Editing a nanobody against antidote epsilon protein

An asparagine on a helix of antidote epsilon protein, from Gardnerella vaginalis, stands out in the site studied here: the starting nanobody meets it from CDR1, CDR2 and the framework. All structures and outcomes below are computed, so every statement about binding is a prediction from a modelled interface, not a measurement.

Target sequence: MFGLFNSFRKSSSGNTLSSLDNYRLTLGIELFKERGAAVLGRLHRYQKKRNISIDDDSNPSIQASNKLSDLVNTKVYCISSFDELKKFNQQLDNVEKSFLKS

Starting nanobody: QVQLQESGGGLVQAGGSLRLSCAASGSDGPIHDMGWYRQAPGKQREFVAISYGRTTKYAGSVKGRFTISRDNAKNTVYLQMNSLEPEDTAVYYCNVLYDGEEYWGQGTQVTVSA

Numbering is sequential along each chain, with no antibody scheme. The target's asparagine is Asn73. Binder Asp33 hydrogen-bonds to it and to nearby Ser69, binder Tyr37 bonds to its backbone, and binder Ile50 rests against it. Binder Tyr52 lies along target Asn66, Ser69 and Asp70. Salt bridges join binder Asp28, Lys57 and Asp99 to target Lys48, Asp70 and Arg45, respectively. This design is the first reference, the running best on which each mutant is built and against which it is judged.

The first mutant changes binder glutamate 101 to lysine and is predicted to be tolerated. Neither side chain holds a steady contact with the target, which may be why reversing this CDR3 charge makes little difference. The reference stays as it is.

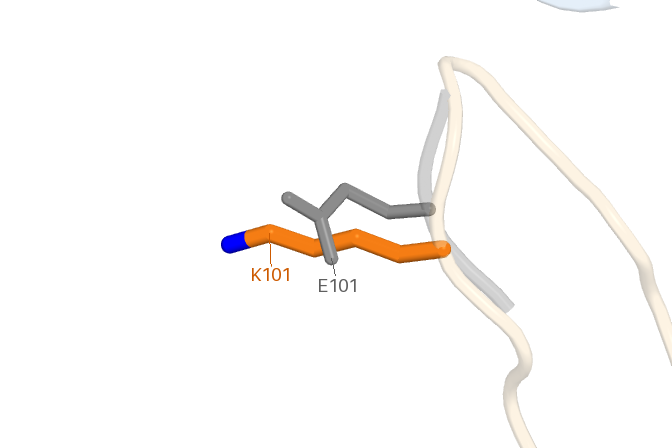
Glutamate 101 to lysine, with the old side chain gray and the new one orange; target residues, blue in close-ups, are too distant to be drawn here. These views use one predicted model apiece and draw its polar contacts as dashes; the description keeps to bonds found in a majority of the models.

Changing isoleucine 31 to leucine, aspartate 33 to alanine and arginine 54 to leucine comes out far behind in the prediction, with no reliable placement on the target. Alanine cannot make Asp33's hydrogen bonds, and leucine removes a positive charge beside target Asp55 and Asp57. Ile31 only grazes target Ile54. The edits' separate effects are unknown.

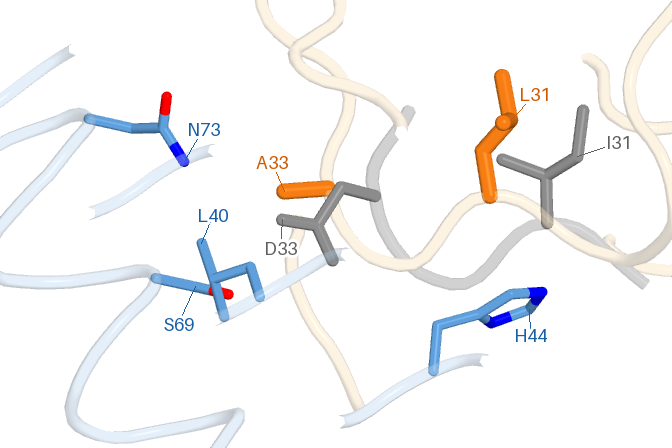
Aspartate 33 to alanine and isoleucine 31 to leucine, with target Leu40, His44, Ser69 and Asn73.

A mutant with tyrosine 52 to arginine and glutamate 102 to leucine outperforms the reference in silico. In CDR3, Leu102 settles against target Lys33 and Ala37, where glutamate has no lasting contact; a methyl group and a lysine's hydrocarbon stem plausibly suit leucine. In CDR2, Arg52 keeps target Ser69 but loses tyrosine's contacts with Asn66 and Asp70. The binder shifts: its Arg54 gains a salt bridge and a backbone hydrogen bond with target Asp55, while its Asp28 loses the bridge to target Lys48. Neither edit can take sole credit, and both enter the new reference.

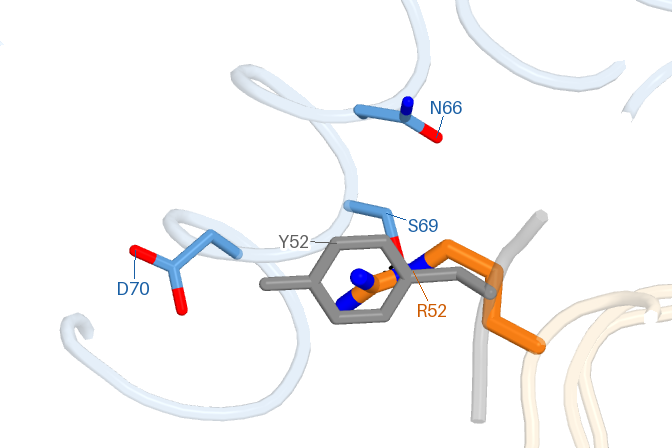
Tyrosine 52 to arginine, with target Asn66, Ser69 and Asp70.

Aspartate 33 to asparagine, alone, is predicted to be severely damaging. No dependable complex emerges. Asparagine is about the same size but neutral, and swaps an acceptor oxygen for a donor group. In this background, the hydrogen bonds to target Ser69 and Asn73 may be sensitive to that difference.

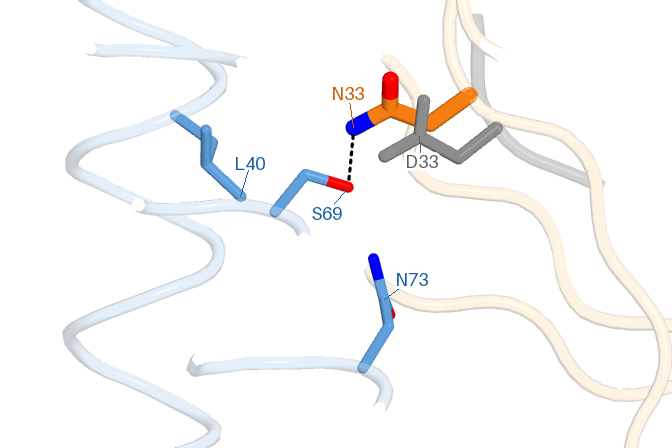
Aspartate 33 to asparagine, with target Leu40, Ser69 and Asn73.

For aspartate 33 to leucine with isoleucine 50 to histidine, the predicted effect is strongly negative, and the binder's position becomes uncertain. Both original residues meet target Asn73. Leucine removes its hydrogen-bonding partner, while histidine puts a polar ring where an aliphatic side chain fits. Either could be responsible.

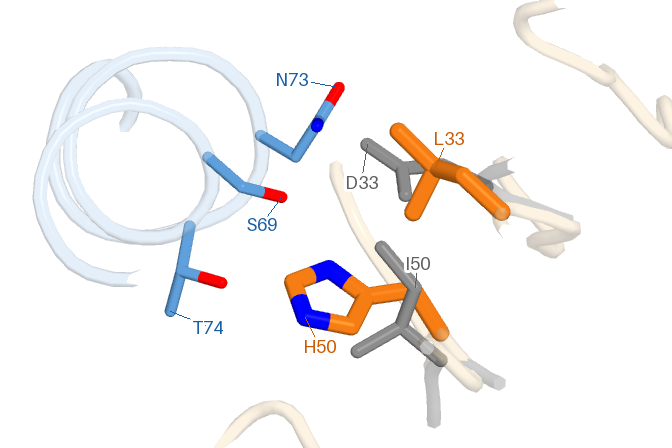
Aspartate 33 to leucine and isoleucine 50 to histidine, with target Ser69, Asn73 and Thr74.

Together, glycine 53 to valine, asparagine 95 to serine and glycine 100 to isoleucine greatly underperform in silico, giving no trustworthy pose. In the reference, Gly53 and Asn95 only brush the target, but Gly100 bonds backbone to backbone with target Ala38. So close an approach may leave no room for isoleucine.

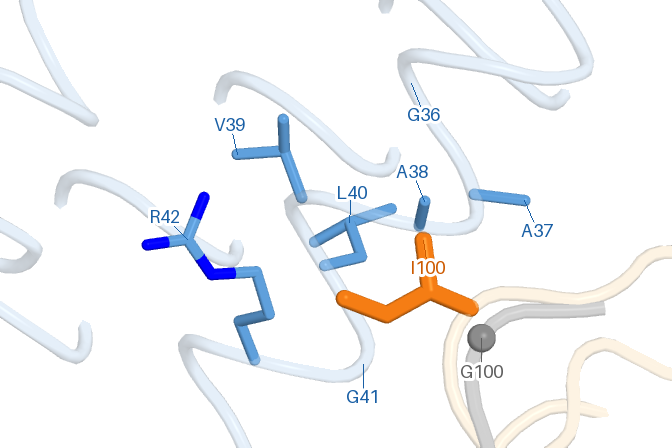
Glycine 100 to isoleucine, laid onto the reference pose, with target Gly36 through Arg42.

Asparagine 95 to phenylalanine comes out far behind in the prediction. Asn95 lightly touches target Asn73, whereas Phe95 lies against target Leu27 and Leu31 in a different binding arrangement. The ring may not fit the original interface, and new hydrophobic contacts need not mean a better design.

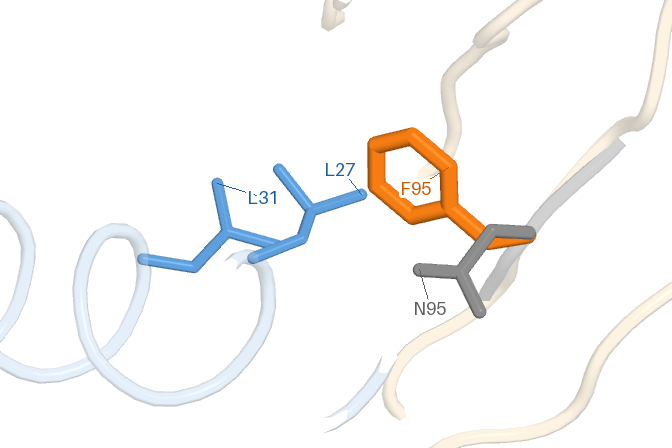
Asparagine 95 to phenylalanine, with the old binder laid onto the new pose beside target Leu27 and Leu31.

Pairing aspartate 99 to tryptophan with glycine 100 to phenylalanine is predicted to be highly damaging, and the complex is left unresolved. The pair removes the salt bridge to target Arg45 and adds large rings where CDR3 approaches target Ala38. Lost charge pairing and crowding are both plausible causes.

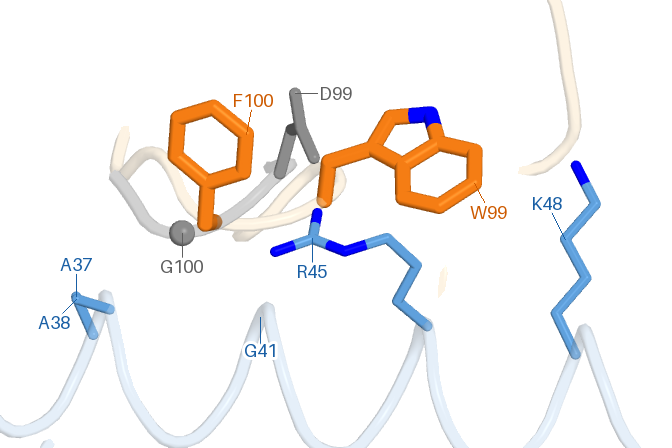
Aspartate 99 to tryptophan and glycine 100 to phenylalanine, with target Ala38, Gly41 and Arg45.

The next mutant combines arginine 52 to asparagine, glycine 53 to tyrosine and glycine 100 to arginine, and it underperforms badly in silico. It has no convincing placement. The side chain against target Ser69 shortens, and both glycines become bulky, possibly obstructing the approach to target Ile54 and Ala38.

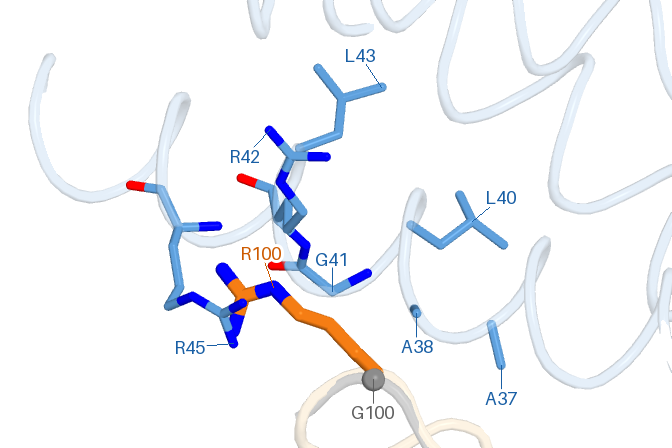
Glycine 100 to arginine, laid onto the reference pose, with target Ala38, Gly41, Arg42 and Arg45.

With histidine 32 to tyrosine, arginine 52 to proline and glutamate 101 to aspartate, the predicted effect is sharply negative. Without a reliable pose, the cause is conjecture: tyrosine may be too large for His32's place against target His44 and Ile54, or proline may distort CDR2. Glu101 only skims target Ala37.

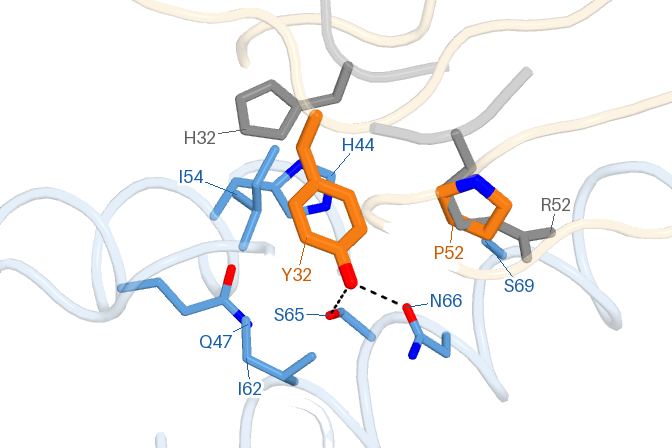
Histidine 32 to tyrosine and arginine 52 to proline, with target His44, Ile54, Asn66 and Ser69.

Aspartate 33 to serine falls far behind in the prediction and yields no settled complex. Serine can form hydrogen bonds, but it may be too short to span target Ser69 and Asn73.

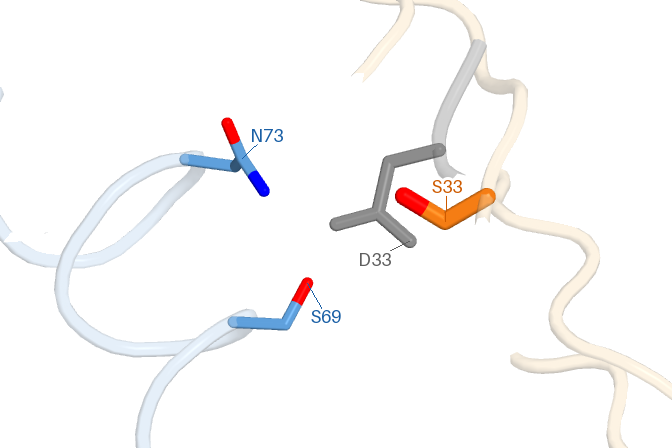
Aspartate 33 to serine, with target Ser69 and Asn73.

Lysine 57 to tyrosine is predicted to be very damaging. The salt bridge from CDR2 to target Asp70 disappears, and tyrosine offers only a glancing contact with target Asn66. Because this edit comes alone, it is good evidence that the charge pair matters in the model.

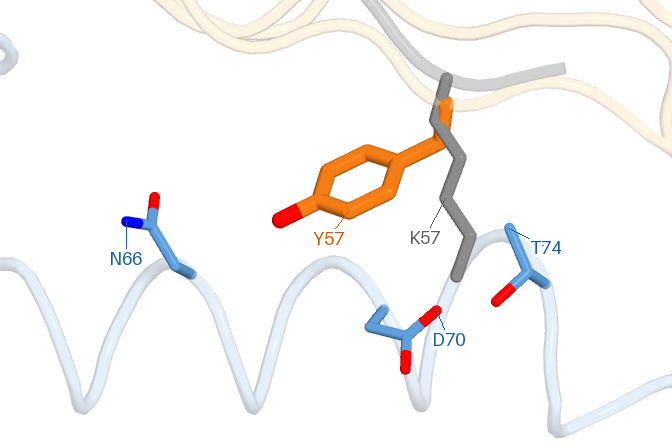
Lysine 57 to tyrosine, with target Asn66, Asp70 and Thr74.

Isoleucine 50 to glutamate plus lysine 57 to leucine underperforms by a wide margin in silico, with no clear binding arrangement. The bridge to target Asp70 is again removed. Glutamate also brings a negative charge near that acid, in place of nonpolar packing against target Asn73, which may compound the loss.

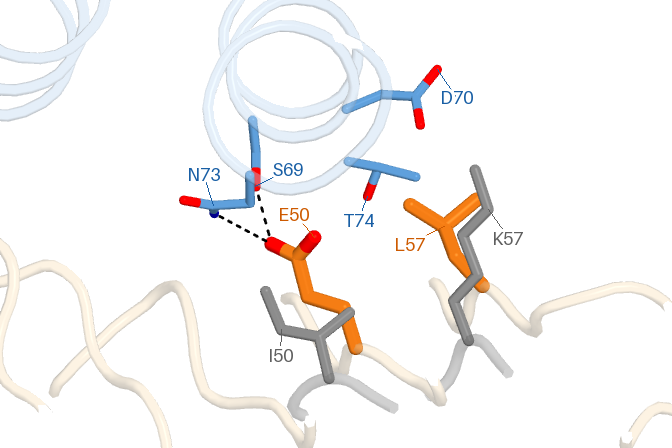
Isoleucine 50 to glutamate and lysine 57 to leucine, with target Asp70, Asn73 and Thr74.

Changing glycine 53 to leucine, arginine 54 to histidine and glycine 100 to glutamate has a large negative predicted effect. The binder cannot be placed with confidence. Histidine, shorter and mostly neutral, is unlikely to preserve Arg54's salt bridge with target Asp55, though either glycine replacement could also contribute.

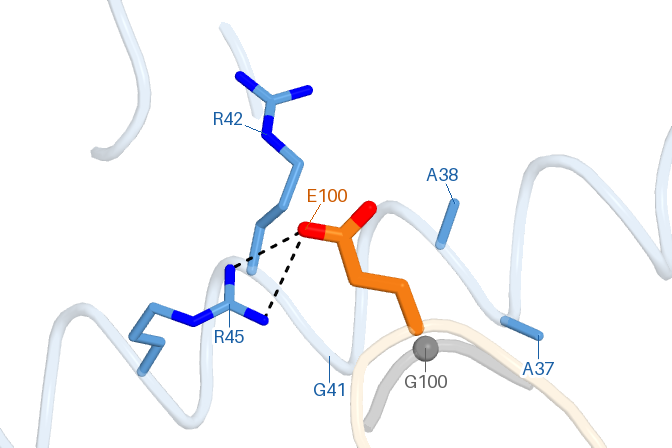
Glycine 100 to glutamate, with target Ala38, Gly41, Arg42 and Arg45.

A mutant carrying aspartate 33 to asparagine, isoleucine 50 to valine and glutamate 101 to lysine comes out ahead in the prediction and becomes the reference. Asn33 bonds to target Asn73 but not Ser69, Val50 still rests on Asn73, and Lys101 scarcely reaches target Ala37. Binder Leu102 gains contact with target Val72, while some contacts lapse, including binder His32 against target His44. Asn33 is severely damaging alone in the earlier prediction, so context matters. Perhaps the smaller valine lets it settle, or the added positive charge helps; the contacts do not decide this.

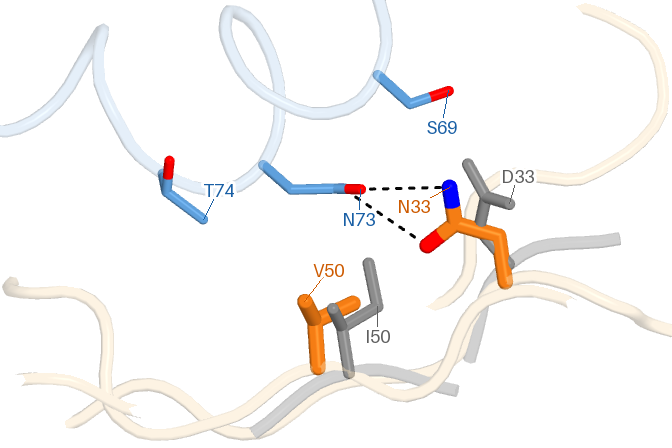
Aspartate 33 to asparagine and isoleucine 50 to valine, with target Ser69, Asn73 and Thr74.

Glycine 100 to arginine, now on its own, is predicted to be severely damaging and leaves no credible pose. A side chain probably crowds the backbone hydrogen bond to target Ala38. Repulsion from target Arg42 and Arg45 is possible too, but crowding also fits the mutants with isoleucine, phenylalanine or glutamate here.

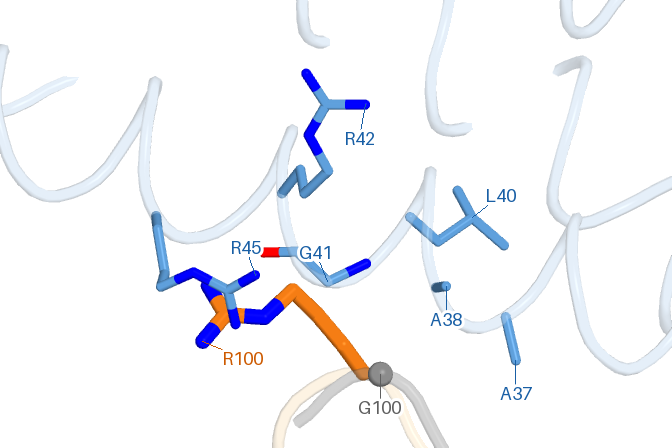
Glycine 100 to arginine, laid onto the reference pose, with target Ala38, Arg42 and Arg45.

Combining lysine 57 to isoleucine, leucine 97 to aspartate and lysine 101 to valine comes out far behind in the prediction, with the complex ill defined. Besides removing the bridge to target Asp70, it places a charge where CDR3 leans on target Leu40, probably a poor match. Position 101 has little contact to lose.

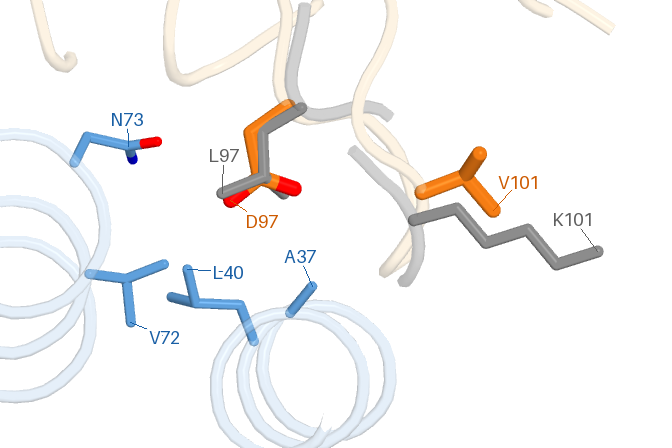
Leucine 97 to aspartate and lysine 101 to valine, with target Ala37, Leu40 and Val72.

Arginine 52 to serine with leucine 97 to aspartate heavily underperforms in silico. The placement is unreliable even with binder Lys57 intact. Aspartate beside target Leu40 is again suspect, but serine may also forfeit Arg52's packing along target Asn66 and Ser69.

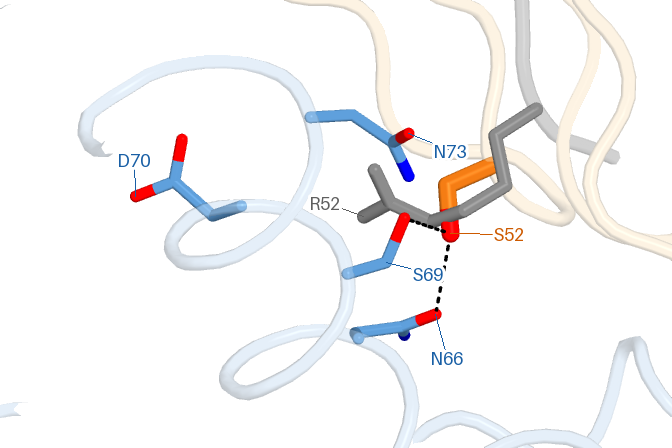
Arginine 52 to serine, with target Asn66, Ser69, Asp70 and Asn73.

Arginine 52 to tyrosine, restoring the starting residue, is predicted to be advantageous and is kept. Both side chains lie against target Asn66 and Ser69, so the visible changes are elsewhere. Binder Asn33 gains a hydrogen bond to target Ser69, binder Tyr37 adds one to target Asn73, and binder His32 returns to target His44, although binder Arg54 loses its bridge to target Asp55. The rigid ring may seat its neighbours better. This also suggests, without isolating it, that Leu102 drives the gain in its earlier pairing with Arg52.

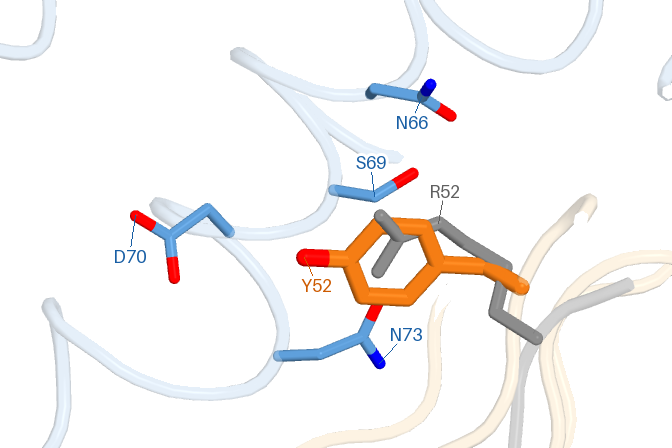
Arginine 52 to tyrosine, with target Asn66, Ser69, Asp70 and Asn73.

This mutant is the best overall and far outperforms the start in silico, with a confidently modelled interface. Its net edits are aspartate 33 to asparagine, isoleucine 50 to valine, glutamate 101 to lysine and glutamate 102 to leucine.

Final nanobody: QVQLQESGGGLVQAGGSLRLSCAASGSDGPIHNMGWYRQAPGKQREFVAVSYGRTTKYAGSVKGRFTISRDNAKNTVYLQMNSLEPEDTAVYYCNVLYDGKLYWGQGTQVTVSA

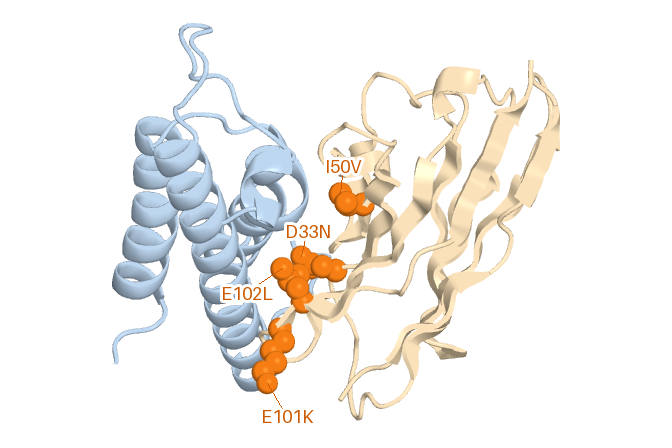
The final complex, with the target pale blue, the binder pale orange and side chains that differ from the start as orange spheres.

The predictions favor a binder that surrounds target Asn73 with hydrogen bonds and close packing. That means Tyr37, a branched aliphatic residue at 50, and aspartate or asparagine at 33, the latter favored only in the company of Val50 and Lys101. In that setting, tyrosine is preferred to arginine at 52. Binder His32 covers target His44 and Ile54, and framework Phe47 and Trp104 cover target Thr74 and Tyr77.

Around this centre, the predictions favor complementary charges: most clearly binder Lys57 against target Asp70 and, on evidence from combined edits, binder Arg54 near target Asp55 and Asp57 and binder Asp99 against target Arg45. CDR3 fares best with leucines at 97 and 102 around target Ala37, and glycine at 100 for the backbone approach to target Ala38. The changes to avoid, by these predictions, are bulk at 100, phenylalanine at 95, a short or nonpolar residue at 33, loss of the positive charge at 57 and, less certainly, acids at 50 or 97.